# Tuning a minibinder against a Caulacanthus protein

The target is a putative single-stranded DNA binding protein from Caulacanthus, or possibly one domain of it. The binder's site spans several strands and their adjoining loops, mixing hydrophobic, polar and charged side chains.

Target sequence: MNVFIVTCKIISQPRLLRYKKKPLTTVIVLLYNNKTDKPLYHVTASARGKLGAELFHLYKQGDLVIVEGTIEIKKEKIYLNSSYPKNVKTINLKIITIHPTHHILEFKT

Starting design, a three-helix minibinder of 66 residues: DDESIRLFLENSQDIFDQLEEWVEENEDNSSMEDFIQVAMSVLEKYGIDADAVLSLIVIQAHFFYQ

All structures and outcomes here are computed predictions, untested by experiment. Each candidate makes a few swaps in the working design, the best binder so far, and is compared with it.

## Candidate 1

With F63->Y + F64->R + Q66->K, predicted binding is much weaker. In the starting design, binder F63 ends helix 3 against target L17, L24, T26 and T44, while binder F64 also leans on target L17. A hydroxyl and positive charges may suit this largely nonpolar patch poorly, but the candidate cannot be placed reliably, so its contacts are unknown.

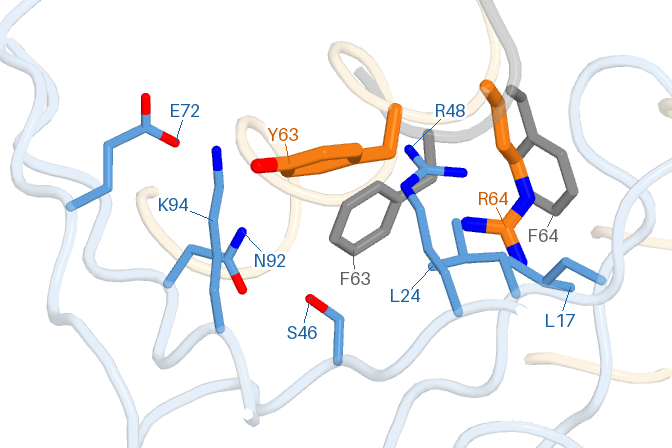
F63->Y + F64->R overlaid on the earlier pose near target L17, L24 and S46, with old side chains gray, new ones orange and target residues blue. Here and below, any dashes link polar atoms that lie close in one sampled model; a bond that most other predictions lack is treated as absent in the text.

## Candidate 2

F63->A + Q66->M scores far below the working design. Alanine only grazes target L17 and L24, and binder position 66 still has no lasting partner. Binder Q13 also loses its hydrogen bond to target R15. The likeliest cause is removal of the phenyl ring, whose space a methyl group cannot fill.

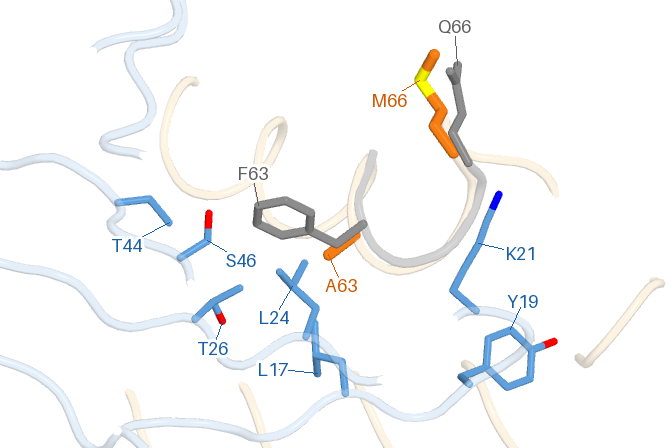
F63->A + Q66->M beside target L17, L24, T26 and T44.

## Candidate 3

E33->L + I36->F + Q60->A is predicted to be strongly deleterious. Binder I36, on helix 2, normally rests against target I78 and L80, whereas the other two positions make only glancing contact. A rigid ring might crowd that spot, though without a dependable pose the cause stays open.

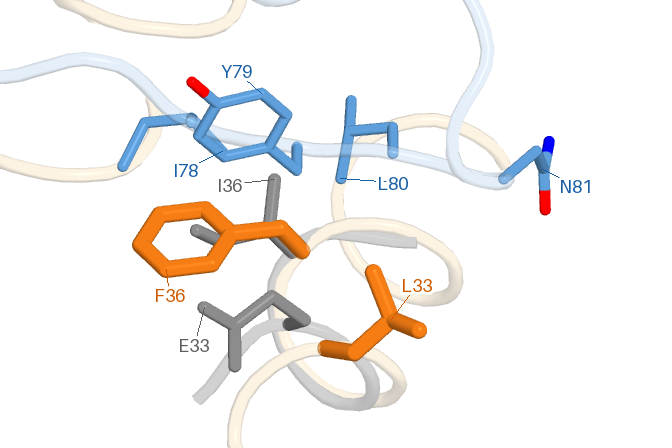
I36->F + E33->L superimposed on the earlier pose near target I78, Y79 and L80.

## Candidate 4

S12->K + F63->T + Q66->I makes predicted binding far weaker. No convincing bound arrangement emerges. Binder S12 and Q66 have little contact to lose, so suspicion falls on trading the well-packed F63 for a small, polar threonine, although the new lysine or isoleucine could also interfere.

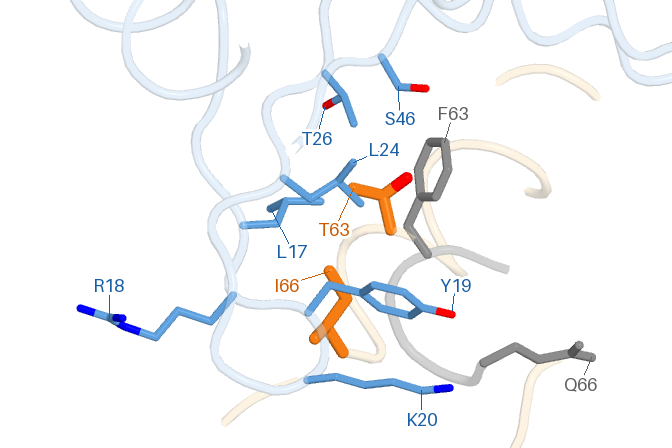
F63->T + Q66->I overlaid on the earlier pose near target L17, Y19, L24 and T26.

## Candidate 5

Q13->N + E24->L is predicted to be beneficial. On helix 1, binder Q13 lies against target Q13 and hydrogen-bonds to target R15. Asparagine, one methylene shorter, hydrogen-bonds to both, suggesting a better-placed amide. Binder position 24 has no steady contact before or after at this stage, but its contribution cannot be excluded. Both swaps enter the working design.

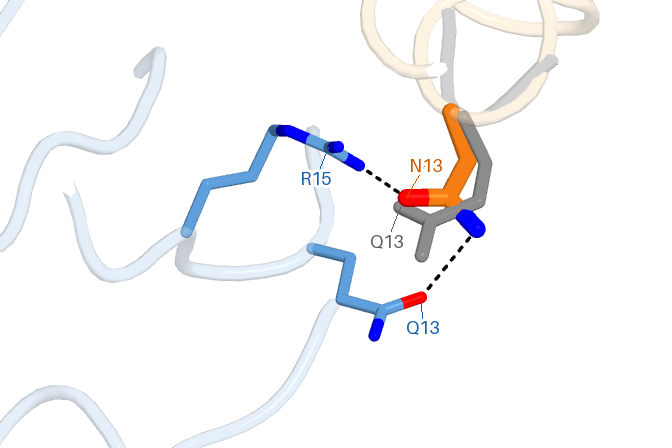
Q13->N beside target Q13 and R15.

## Candidate 6

I5->A + D34->E + D51->E scores far below the working design. Binder I5 sits against target H42, which alanine hardly reaches. Binder position 51 keeps its salt bridge to target K86, and position 34 remains without a partner. Lost packing is the visible change, though it may not explain so large a drop.

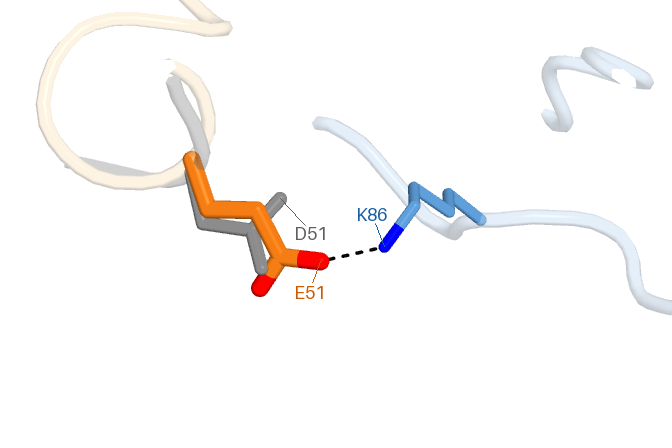
D51->E beside target K86.

## Candidate 7

S55->P + F64->Y is predicted to be neutral. In helix 3, proline settles against target V88, which serine only brushes. In the binder's tail, tyrosine meets target Y19, whereas phenylalanine meets target L17. These changes may be minor or may cancel, and the working design stays as it is.

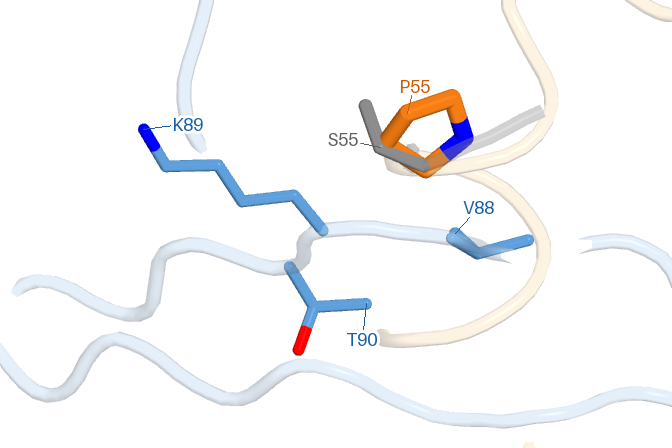
S55->P beside target V88, K89 and T90.

## Candidate 8

Predicted binding is stronger with E33->Q + S55->P + I59->S. Binder Q33 hydrogen-bonds to the backbone of target Y79, and binder P55 again meets target V88. Serine gives up isoleucine's packing against target T44, T90 and N92.

Elsewhere, binder L56 gains target I28 and binder H62 gains target K74, while binder I36 leaves target L80. A smaller residue at 59 may let helix 3 settle differently, but no swap is tested alone. All three are carried forward.

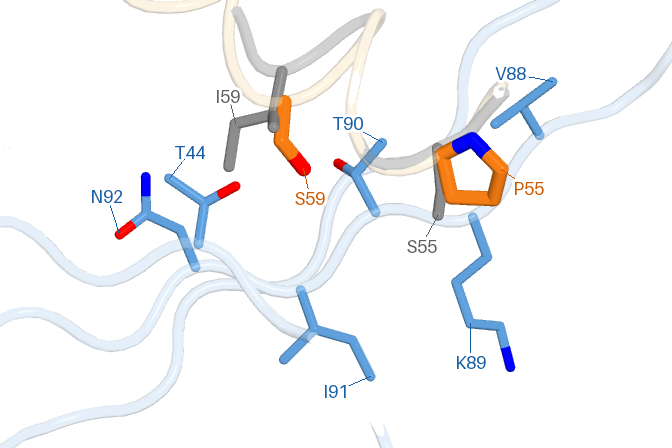
I59->S + S55->P beside target T44, V88, T90 and N92.

## Candidate 9

L9->M + P55->Y scores below the working design. Methionine keeps leucine's contacts with target I11 and I28 and adds H42. Tyrosine also reaches target H42, abandoning proline's partner, target V88. Hydrogen bonds appear elsewhere too, so the contacts offer no clear explanation, though two longer side chains might compete for room.

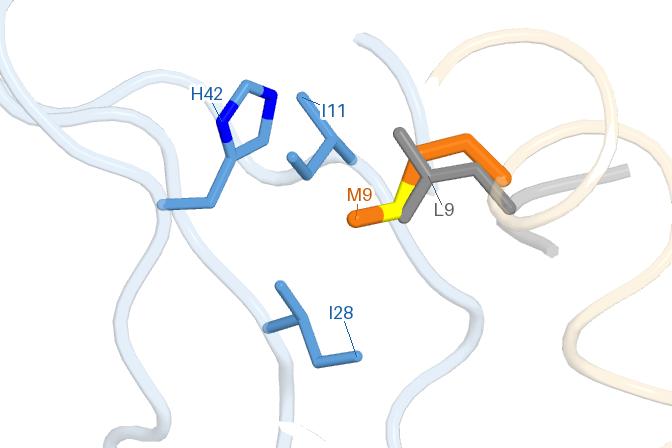
L9->M beside target I11, I28 and H42.

## Candidate 10

For F16->E + E20->A + Q37->W, predicted binding is much weaker. Binder E16 forms a salt bridge with target R15, but the bridge from binder E20 disappears, as do binder N13's hydrogen bonds to that arginine. Position 16 also loses target I28, and tryptophan forfeits binder Q37's bond to the backbone of target Y79. The new charge pair apparently cannot repay these losses.

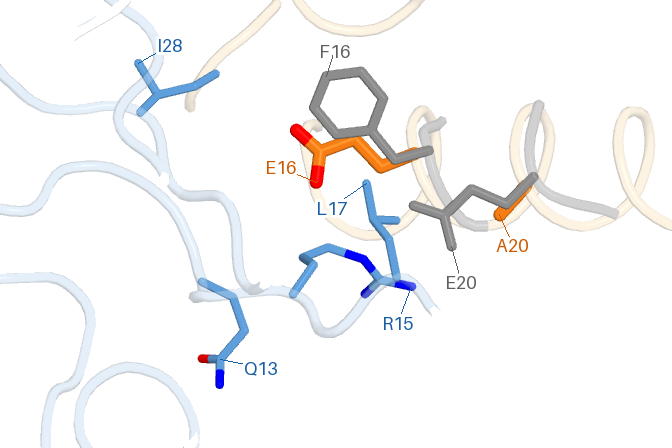
F16->E + E20->A beside target R15 and I28.

## Candidate 11

L9->V + S12->A + F16->L is predicted to be deleterious. The smaller side chains at binder positions 9 and 16 both lose target I28, as does binder L56. Binder N13 loses a hydrogen bond to target R15 while finding other partners, and position 12 stays marginal. Uncovering the hydrophobic target I28 is a plausible cost.

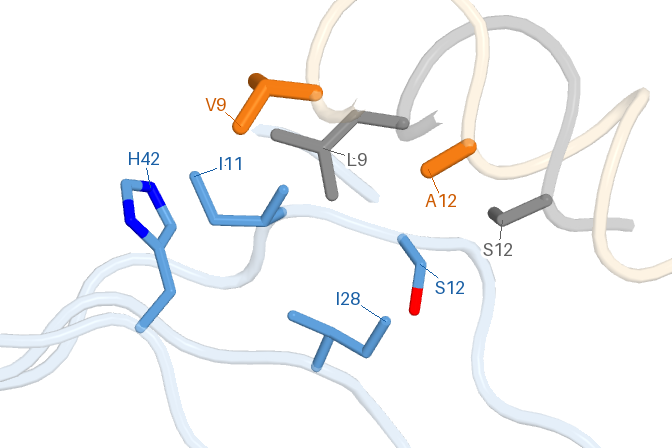
L9->V + S12->A beside target I11, S12, I28 and H42.

## Candidate 12

P55->D + L56->F + Q60->Y weakens predicted binding. Aspartate only skims target V88, and phenylalanine retains target I28 and H42 but loses V43. Tyrosine gains packing against target L17. That gain may be outweighed by a looser fit along helix 3 and a charge beside a nonpolar valine.

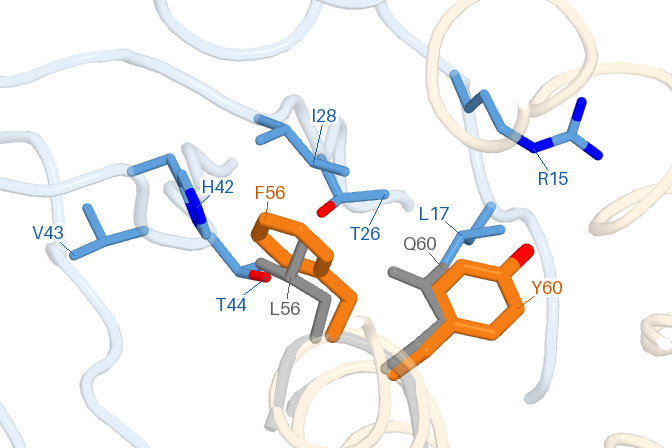
L56->F + Q60->Y beside target L17, I28, H42 and V43.

## Candidate 13

L9->I + F16->H + F63->M scores below the working design. Isoleucine keeps the same partners, but binder positions 16 and 56 lose target I28. Methionine covers target L17, L24 and T26 while missing T44 and S46. A flexible hydrophobic chain may partly replace the ring, consistent with a milder drop than in the earlier candidates that alter binder F63.

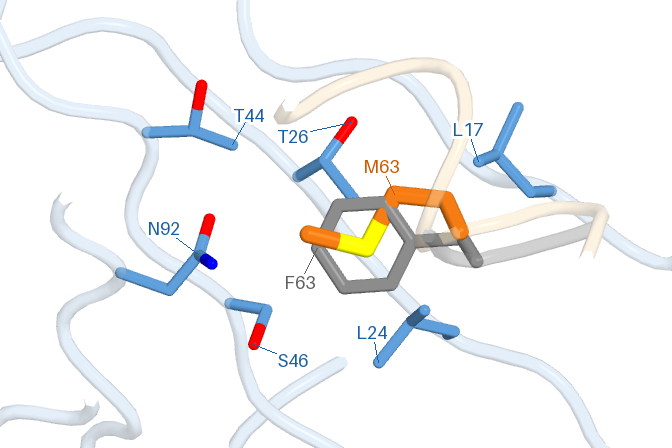
F63->M beside target L17, L24, T26, T44 and S46.

## Candidate 14

Predicted binding is weaker with E27->L + V58->D. Binder V58, on helix 3, nestles among target E76, I78, V88 and T90. Aspartate hydrogen-bonds to target T90, but loses V88 and brings its negative charge close to E76. Repulsion and lost packing probably outweigh the new contact between binder L27, in a loop, and target Y19.

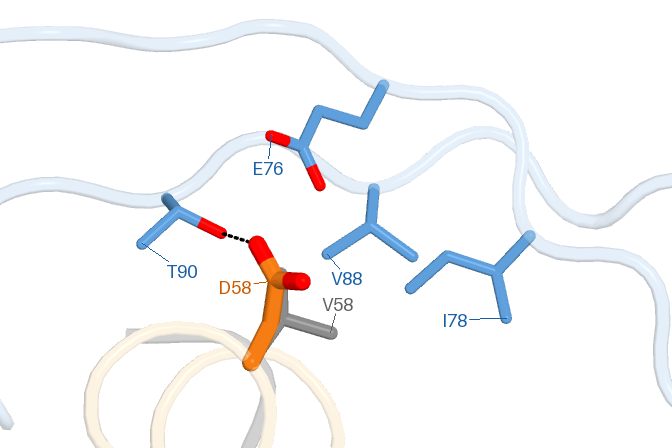
V58->D beside target E76, I78, V88 and T90.

## Candidate 15

D17->Q + S59->Q scores about level with the working design. Binder position 17 loses its salt bridge to target R15. Meanwhile, binder Q59 fits against target T44, T90 and N92 and hydrogen-bonds to T90, while binder L56 loses target H42. Gains and losses may balance, and neither swap is kept.

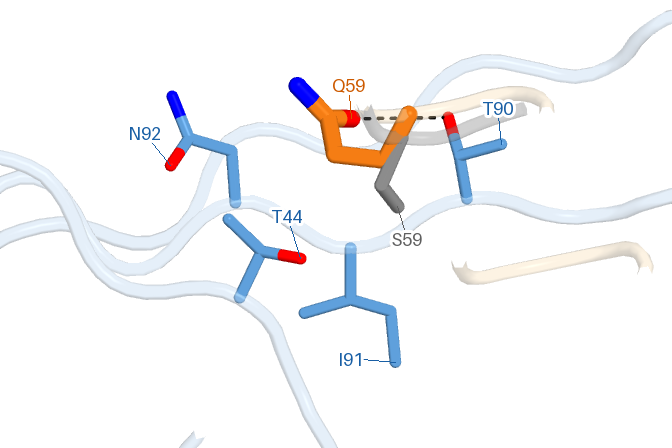
S59->Q beside target T44, T90 and N92.

## Candidate 16

I5->M + H62->Q + F64->Y scores above the working design. Binder Q62 keeps histidine's hydrogen bond to target E76 and adds bonds to T90 and N92, while giving up packing against K74 and E76. A flexible amide that both donates and accepts seems well suited to this polar cluster.

Methionine preserves contact with target H42, and tyrosine keeps target Y19 but releases L17. Binder M32 now meets target I78, and binder Q60 hydrogen-bonds to target T26. The credit cannot be divided, and all three swaps join the working design.

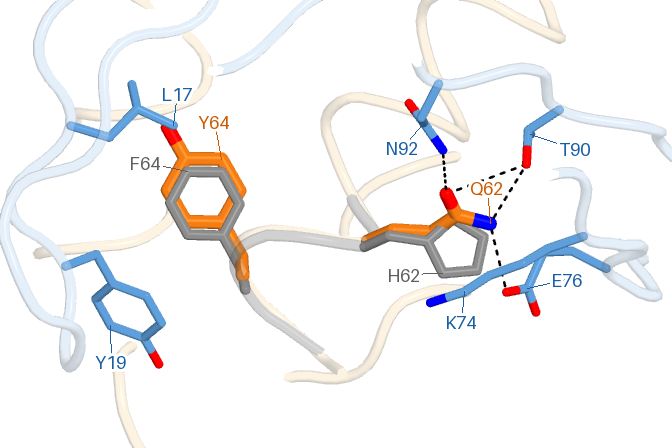
H62->Q + F64->Y beside target Y19, E76, T90 and N92.

## Candidate 17

S12->L + E20->W + Q33->L is predicted to be severely deleterious. Tryptophan cannot reproduce binder E20's salt bridge to target R15, and leucine's side chain cannot replace binder Q33's hydrogen bond to the backbone of target Y79. These are plausible costs, but the candidate's placement is too uncertain to show new contacts.

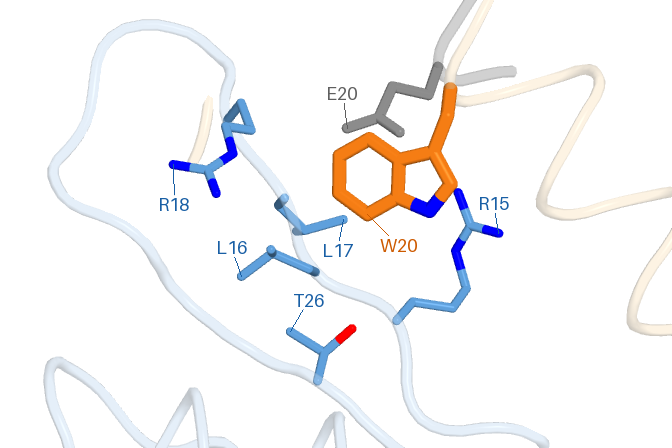
E20->W superimposed on the earlier pose near target R15, L17 and R18.

## What this target wants

The best design is candidate 16, with a confidently modelled interface and predicted binding far stronger than at the start. It carries I5->M + Q13->N + E24->L + E33->Q + S55->P + I59->S + H62->Q + F64->Y.

Final sequence: DDESMRLFLENSNDIFDQLEEWVLENEDNSSMQDFIQVAMSVLEKYGIDADAVLPLIVSQAQFYYQ

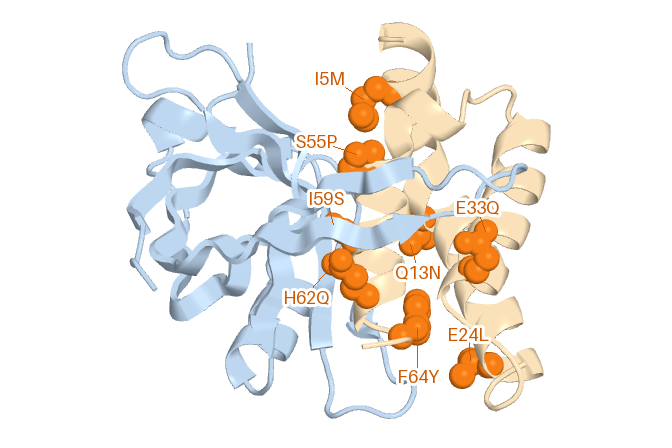
The final complex, with the target pale blue, the binder pale orange and side chains that differ from the start as orange spheres.

The predictions favor well-fitted hydrophobic side chains over the target's strands. Binder F63 covers the patch around target L17 and L24, and every candidate replacing it fares worse. Binder F8, L9 and L56 surround target I28, binder M5 reaches target H42, and binder I36, P55 and V58 cover the region around target I78 and V88.

They also favor matched polar partners. Target R15 takes hydrogen bonds from binder N13, salt bridges from the acidic D17 and E20, and packing from the aromatic F16. Amides at binder positions 33 and 37 suit the backbone around target Y79, and another at 62 suits target E76, T90 and N92. Binder positions 59 and 64 appear more tolerant.

The predictions discourage shrinking the hydrophobic anchors, placing an acid beside target E76, and trading polar partners for nonpolar bulk. Because the swaps come in groups, each of these preferences remains an inference.